Mutating a minibinder against a GLPGLI family protein

The target is a GLPGLI family protein from Chryseobacterium.

Target sequence: MNTGTIILVFITTLLFYGSSKGQKAEEYLSYYQFGLCDSPQIITLKHHKDDTYSATINTHLKKKGTQLEILSETTLYPGTARKMILKLKEAGIDSVNEAYNDEGMAYLDGDALTLQLLRNGKIESFTFPELYPSDQQKMETTPLRLKVQNWLKIIDHEENLKKHFSDVKKGLKRGTYCYDVGINTICFKKK

Starting binder sequence: MSRSSRRRITLIAEVEPASDDRILVTISGGNRPPIEVELPADASVDDIRELLSIARHVDRLLSA

Co-folded model of the target and the binder:
């Protein structure tokens, strides 16, 4: 009986957002990873010790009614990766201090932006409930959330994240595909 | 700096069970026919991403 194997693969996939195997802090001058809200996309930005830059966008989907999983990886141009990292540093990403500051606003068990970054030789993790690029929602009202929203805008300006996900969908075979958003599962049909 | 490092590339891994202890990973999206690789069933997402990295480097070499 392979029910436990299917659940394990699914759970391992879901846990990928908050964990990085091979924390190789010694390999990078800078490392950033964003797990997006309302999206199966993970953006990883790296400034390597040899002064090269890299960036990837990973998208993970499961085909409904099957055991098939889709892992898409787009490797961006090094120049794009460099622009993103330099603009994020200019926007103060390396000084982030708090997981979130919602001024007492209650957030239901929902979607969250995750951020990992290399600081002081180790990977630090932050979580920001329900935070999107500013051109996709109203401007945030708290200082930290406004900064994080601007960091997402920087990434989205250099690589249109909605268009990228749309392009991933266009490459799929016919079927229904699902991904998790917080505790919910979102599905779409590729005709 | 190689020619492949200047290209924006999307690769897709289709992952499915092959047996109780193996998974089949089919990699496509490059300028080459799809590549099929079997991995242990306990392979992580990171292991599959490493396989995608290797496939990207192979695609670069074959394009030279």
């Amino acid at each position: 009986m392979n029910t436990g194997t299917i659940i394990l693969v699914f759970i391992t996939t879901l846990l990928f957002y908050g964990s990085s195997k091979g924390q190789k802090a010694e390999e990078y001058l800078s490392y950033y990873q964003f797990g997006l809200c309302d999206s199966p996309q993970i953006i990883t930005l790296k400034h390597h010790k040899d002064d090269t830059y890299s960036a990837t966008i990973n998208t993970h989907l499961k085909k409904k009614g099957t055991q098939l999983e889709i892992l898409s990886e787009t490797t961006l141009y090094p120049g794009t990766a460099r622009k993103m990292i330099l603009k994020l540093k200019e926007a103060g990403i390396d000084s982030v201090n708090e997981a979130y500051n919602d001024e007492g606003m209650a957030y239901l068990d929902g979607d969250a932006l995750t951020l990992q970054l290399l600081r002081n030789g180790k990977i630090e993790s932050f979580t920001f409930p329900e935070l999107y690029p500013s051109d996709q929602q109203k401007m945030e009202t708290t200082p930290l959330r406004l900064k994080v929203q601007n960091w997402l805008k920087i990434i989205d300006h250099e690589e249109n994240l909605k268009k990228h996900f749309s392009d991933v969908k266009k490459g799929l075979k016919r079927g229904t595909y699902c991904y998790d958003v917080g505790i919910n599962t979102i599905c779409f049909k590729k005709k | 700096m190689s020619r492949s490092s200047r290209r924006r590339i999307t690769l897709i891994a289709e992952v499915e069970p092959a047996s109780d202890d193996r998974i089949l990973v089919t990699i496509s999206g490059g300028n080459r026919p799809p590549i099929e690789v079997e991995l242990p069933a306990d392979a992580s997402v990171d292991d599959i991403r490493e396989l995608l990295s290797i496939a990207r480097h192979v695609d670069r070499l074959l394009s030279a």

All structures and binding outcomes described here are computed predictions, not measurements.

1. Mutating binder Ala13 to Phe is predicted to make a far looser binder than the starting design. Ala13, in the first strand, forms a backbone hydrogen bond with target Leu71. Phe keeps that bond and lays its ring against Leu71, but the binder shifts: its Ile12 meets target Ser72, while its Arg49 leaves target Asn58. The ring may need more room than the original fit allows. Ala13 stays.

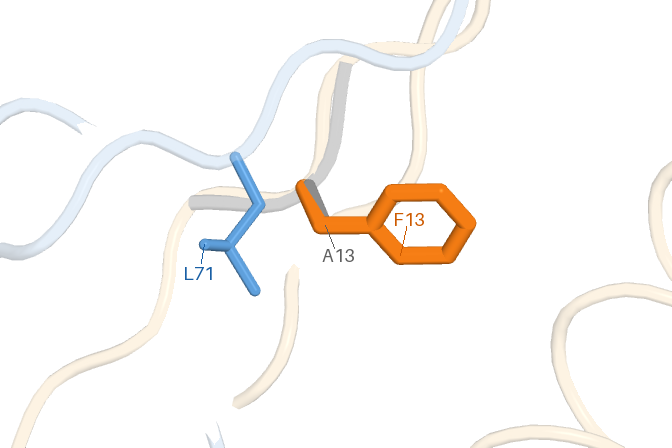
Binder Ala13 to Phe beside target Leu71, with the old side chain gray, the new one orange and the target blue. The close-ups each come from a single predicted structure, whose polar contacts are dashed; only those that persist from model to model count as bonds in the text.

2. In the prediction, Leu52 to Val leaves the binder holding the target less tightly. Both side chains reach from the binder's helix to target Glu73, but with Val the binder changes position. Val is shorter and branches closer to the backbone, so the helix may have to move to keep the contact. Leu52 is retained.

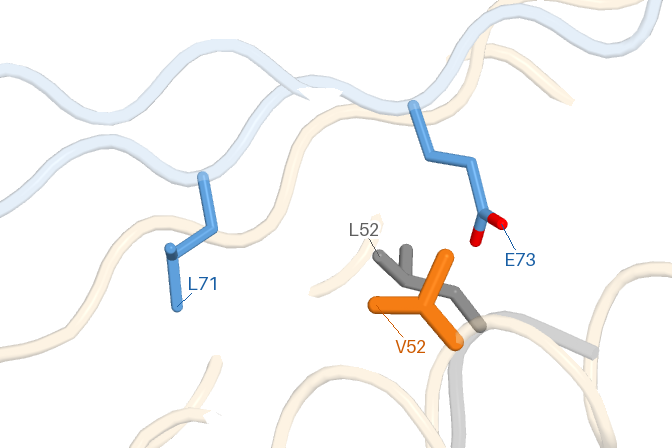
Binder Leu52 to Val, with target Leu71 and Glu73.

3. The mutant Glu16 to Tyr shows a predicted loss of affinity. Binder Glu16, in the first strand, only grazes target Gln67 and Leu68. Tyr finds no lasting partner, and the binder shifts. So little contact is given up that the cause of the loss is unclear, and the mutation is dropped.

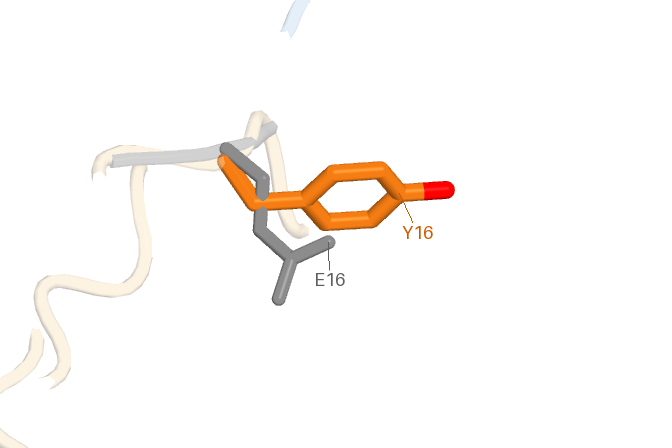
Binder Glu16 to Tyr, with the old binder overlaid on the new pose and no target residue near enough to draw.

4. Arg6 to Leu seems not to matter for predicted binding. This binder loop position brushes target Tyr77 with either side chain, which suggests that neither the charge nor a hydrophobic replacement has much to work with in this arrangement. The starting design remains the best so far.

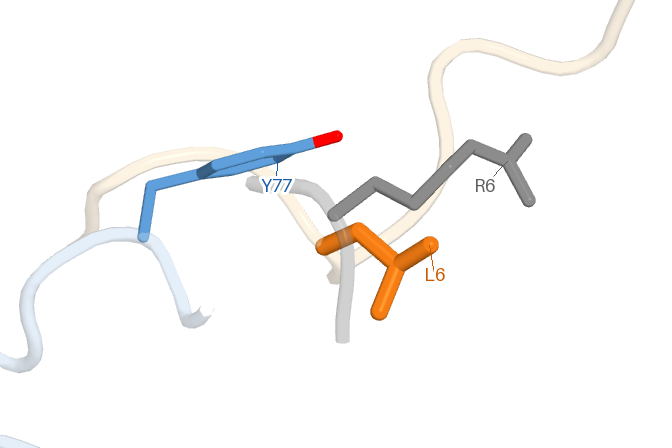
Binder Arg6 to Leu, with target Tyr77.

5. The modeled complex suggests that Asp46 to Met greatly loosens binding. Asp46, in the binder's helix, lightly touches target Phe16, whereas Met makes no stable contact. Binder Arg49 gains a hydrogen bond to target Thr44. These changes do not explain so large a loss, though Asp might help stabilize the binder's own helix. Asp46 stays.

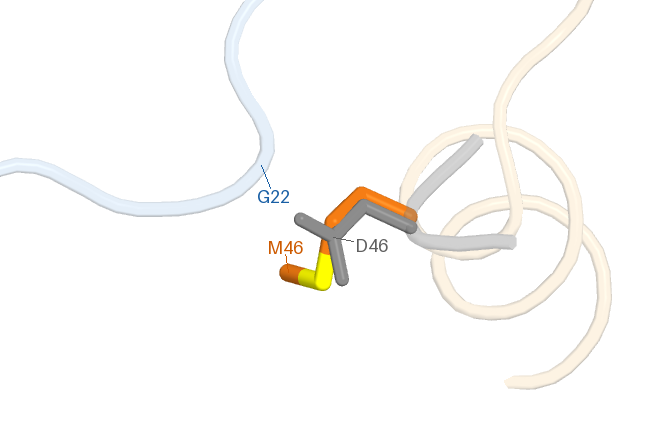
Binder Asp46 to Met near target Gly22, with the old binder overlaid on the new pose.

6. Pro17 to Phe is expected to make a far looser binder than the best design so far. Binder Pro17, in the first strand, rests against target Gln67. The mutant cannot be placed reliably on the target, so its contacts are unknown. Either the loss of proline's backbone rigidity or the bulk of Phe could be responsible. Pro17 is kept.

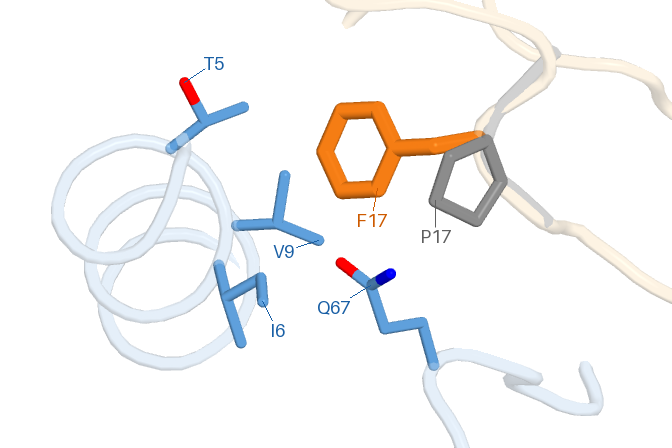
Binder Pro17 to Phe, overlaid on the earlier design's pose, with target Thr5, Ile6, Val9 and Gln67.

7. Arg7 to Lys leaves the binder holding the target about as tightly, according to the model. In the binder's loop, Arg7 skims target Thr75 and Tyr77, and Lys skims only Tyr77. Binder Arg49 again picks up a hydrogen bond to target Thr44. A swap that preserves charge at a lightly engaged position plausibly changes little, and it is not carried forward.

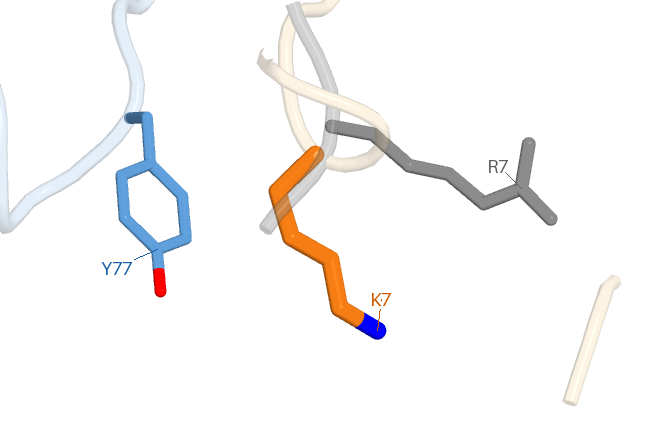
Binder Arg7 to Lys near target Tyr77, with the old binder overlaid on the new pose.

8. The mutant Ile9 to His has roughly unchanged predicted affinity. Either residue in the binder's first strand forms a backbone hydrogen bond with target Thr75. That bond uses only main-chain atoms, which may be why such different side chains are tolerated. Ile9 stays.

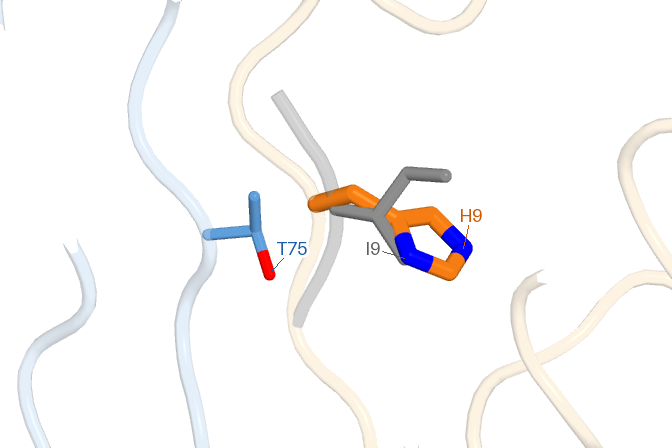
Binder Ile9 to His, with target Thr75.

9. Ile12 to Thr seems to help binding in the model. Before and after, this position in the binder's first strand makes only glancing contact with target Ile70, Leu71 and Ser72. Elsewhere, binder Glu50 now rests against target Ser20. The local contacts offer no clear explanation, although Thr keeps the branched shape that suits a strand and may sit more comfortably near water. This mutant becomes the best design so far.

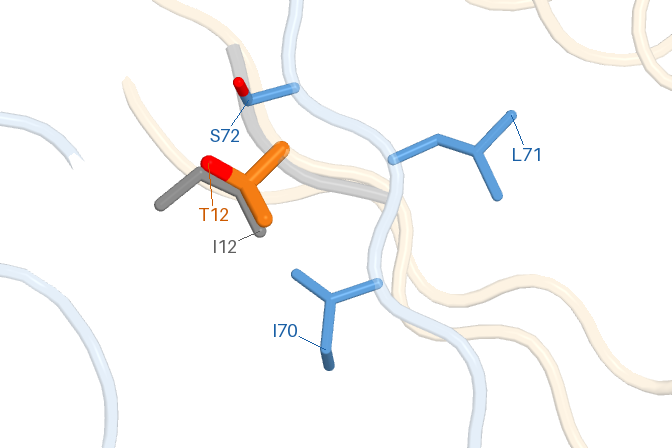
Binder Ile12 to Thr near target Ile70, Leu71 and Ser72, with the old binder overlaid on the new pose.

10. The modeled complex suggests that Ile48 to Leu, made in the Thr12 design, greatly loosens binding. Ile48 presses from the binder's helix onto target Leu71, which the new Leu hardly reaches. The binder shifts, and its Glu50 loses target Ser20. Since Ile and Leu are the same size and both hydrophobic, the position of the branch appears to matter. Ile48 is retained.

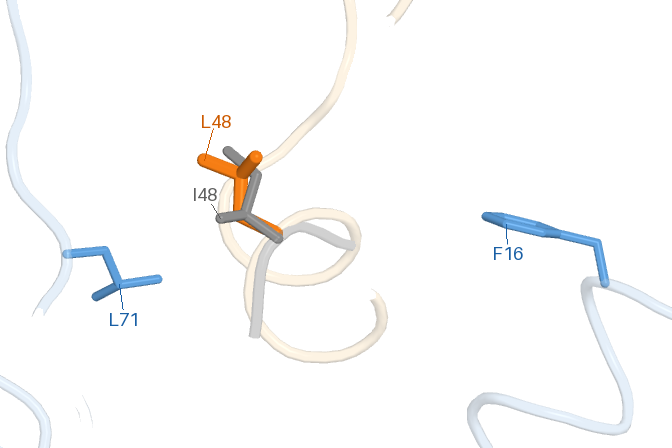
Binder Ile48 to Leu, with target Phe16 and Leu71.

11. Leu52 to Ala is predicted to make a far looser binder. Trimming this helix side chain to a methyl group removes its contact with target Glu73. The binder moves, separating its Arg49 from target Asn58 and its Glu50 from target Ser20. Together with the Val mutant, this suggests that the length of Leu helps seat the helix, and Leu52 stays.

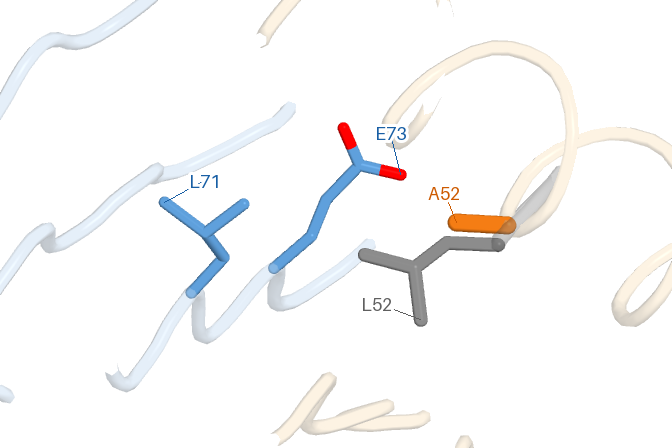
Binder Leu52 to Ala, with target Leu71 and Glu73.

12. Val15 to Lys leaves predicted binding about as tight as before. Binder Val15, in the first strand, shares a backbone hydrogen bond with target Glu69. Lys has no persistent contact, and the binder docks in a different way. The similar outcome therefore does not show that Lys fits the original interface. Val15 is kept.

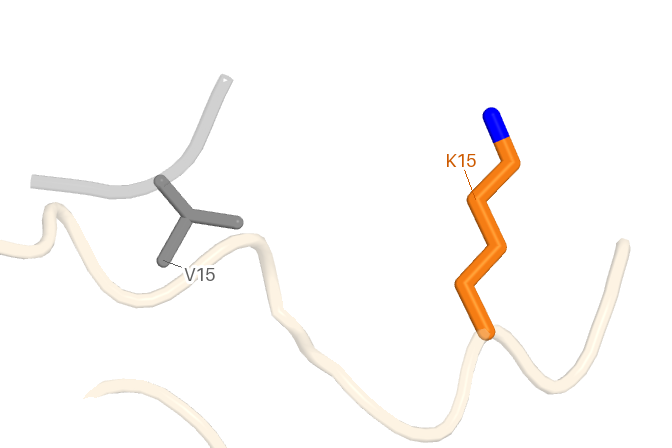
Binder Val15 to Lys, with the old binder overlaid on the new pose and no target residue near enough to draw.

13. The mutant Leu52 to His shows a large predicted loss of affinity. Like Leu, His touches target Glu73, and it also lies against target Leu71 and hydrogen bonds to its backbone. Binder Arg56 gains a salt bridge to target Glu73, but the binder shifts and its Glu50 leaves target Ser20. As with Val and Ala, losing the shape of Leu seems to unseat the helix, despite the added contacts. His is discarded.

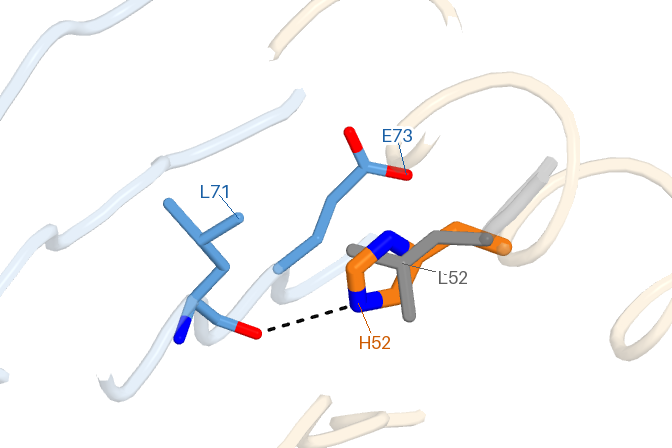
Binder Leu52 to His, with target Leu71 and Glu73.

14. Arg8 to Leu seems to help predicted binding. Arg8, in the binder's first strand, lies against target Leu76 and Tyr77 and forms a salt bridge with target Glu159. Leu instead contacts target Thr75 and Tyr77 and makes a backbone hydrogen bond with Thr75. The binder shifts and its loop engages: Arg6 gains a backbone hydrogen bond with target Tyr77 and a salt bridge with target Glu158, while binder Arg7 meets target Thr74. Longer backbone pairing and a better placed loop may outweigh the lost salt bridge. Leu8 joins Thr12 in the best design so far.

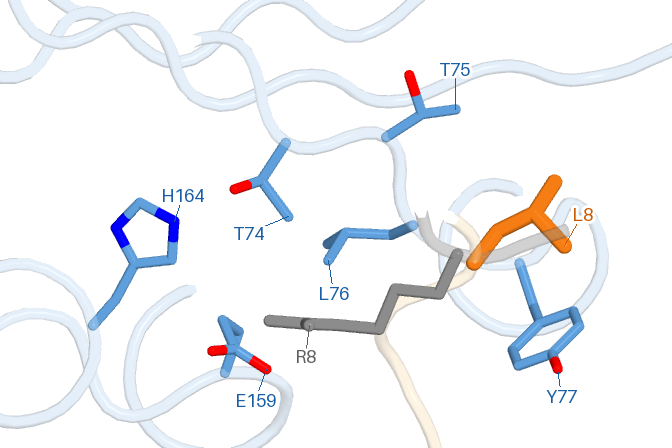
Binder Arg8 to Leu, with target Thr74, Thr75, Leu76, Tyr77, Glu159 and His164.

15. The modeled complex suggests that Val58 to Ile does not appreciably change binding. Neither side chain at this position in the binder's helix keeps in touch with the target, so the extra carbon presumably has nothing to add. Val58 stays.

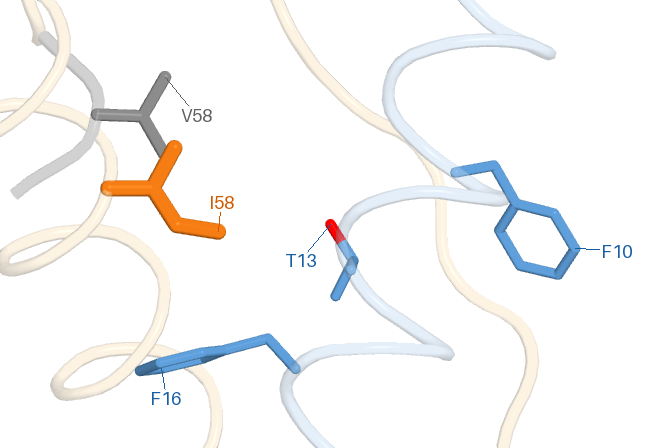
Binder Val58 to Ile, with target Phe10, Thr13 and Phe16.

16. Arg7 to Gly is expected to make a looser binder than the best design so far. Binder Arg7 now lies against target Thr74 and His164 and forms salt bridges with target Glu159 and Asp167, despite the nearby positive charge of target Lys163. Gly offers only a hydrogen bond from its backbone to target Tyr77. Binder Arg6 loses its bonds to target Tyr77 and Glu158, and binder Leu8 its packing against target Thr75. New bonds from binder Arg56 to target Glu73 apparently fail to compensate. Once peripheral, Arg7 now seems to anchor the loop, and it is kept.

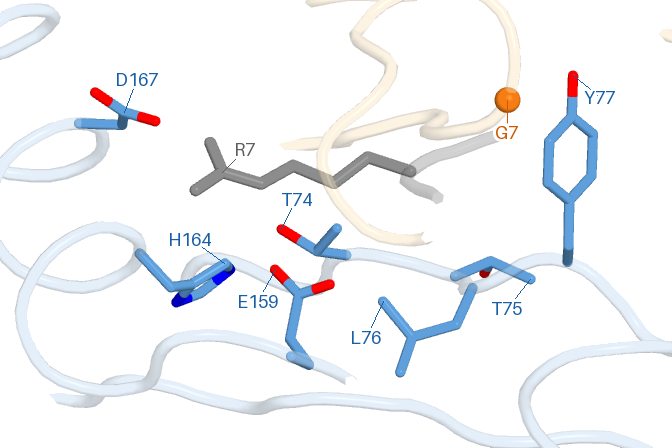
Binder Arg7 to Gly, with target residues including Thr74, Tyr77, Glu159, His164 and Asp167.

17. In the prediction, Ala13 to Tyr leaves the binder holding the target far less tightly. Tyr preserves the first strand's backbone bond to target Leu71 and adds packing there, but the binder shifts. Its Glu16 meets target Leu68, and its Arg49 trades contact with target Asn58 for a salt bridge to target Glu73. The parallel with Phe suggests too little room for an aromatic ring. Ala13 stays.

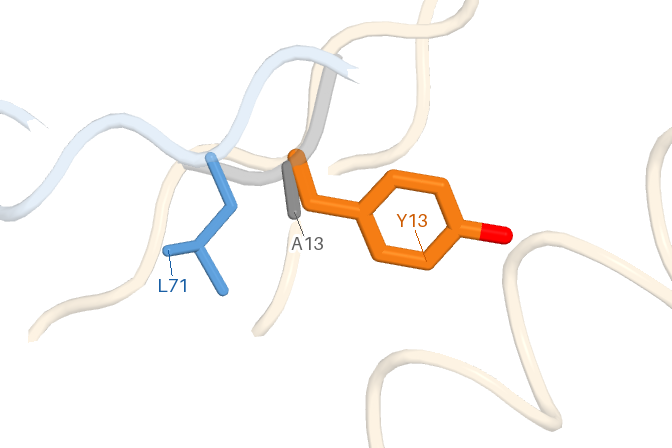
Binder Ala13 to Tyr, with target Leu71.

18. The mutant Ser53 to Asp has about the same predicted affinity. Ser53, in the binder's helix, only brushes target Glu73, and Asp puts another negative charge near that residue. Surrounding water may soften the repulsion. The mutation is not adopted.

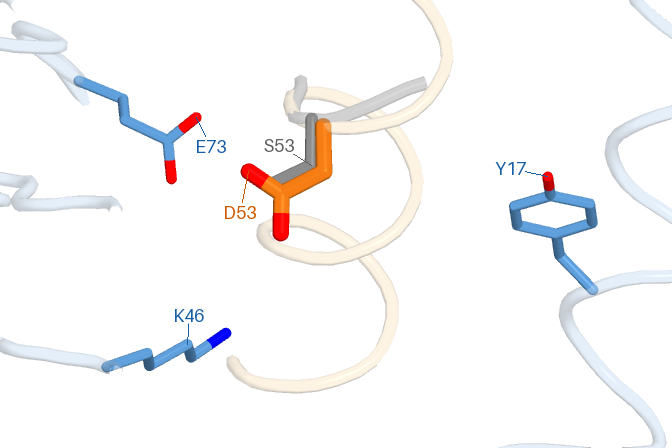
Binder Ser53 to Asp, with target Tyr17, Lys46 and Glu73.

The best design overall carries Ile12 to Thr and Arg8 to Leu. It is predicted to bind far better than the starting design, and its interface is modeled with confidence.

Final binder sequence: MSRSSRRLITLTAEVEPASDDRILVTISGGNRPPIEVELPADASVDDIRELLSIARHVDRLLSA

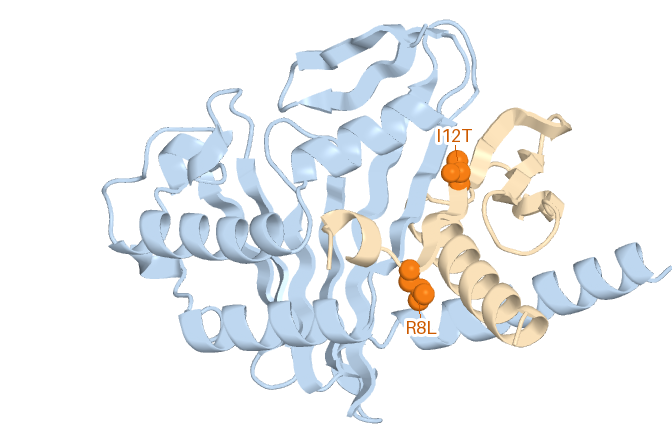
The final complex, with the target pale blue, the binder pale orange and the mutated side chains, Leu8 and Thr12, as orange spheres.

Against this target, the predictions favor a binder strand that pairs backbone to backbone through positions 8, 9, 11, 13 and 15 with target Thr75, Glu73, Leu71 and Glu69. Binder Thr10 adds a hydrogen bond to target Thr74, and binder Glu14 a salt bridge to target Lys173, though neither was varied. Along this strand, the preferred residues are Leu at 8, Thr at 12, a small Ala at 13, Glu at 16 and Pro at 17.

In the binder's helix, the predictions favor aliphatic side chains of particular shapes: Ile48 against target Leu71 and Leu52 against target Glu73. Beside them, binder Arg49 and Arg56 reach target Asn58 and Thr75. With Leu8 in place, positive side chains at binder loop positions 6 and 7 suit the acidic target residues Glu158, Glu159 and Asp167.

The predictions argue against aromatic rings at binder positions 13, 16 and 17, Met in place of Asp46, Leu at 48, shorter side chains or His at 52, and Gly at 7 once the loop is engaged.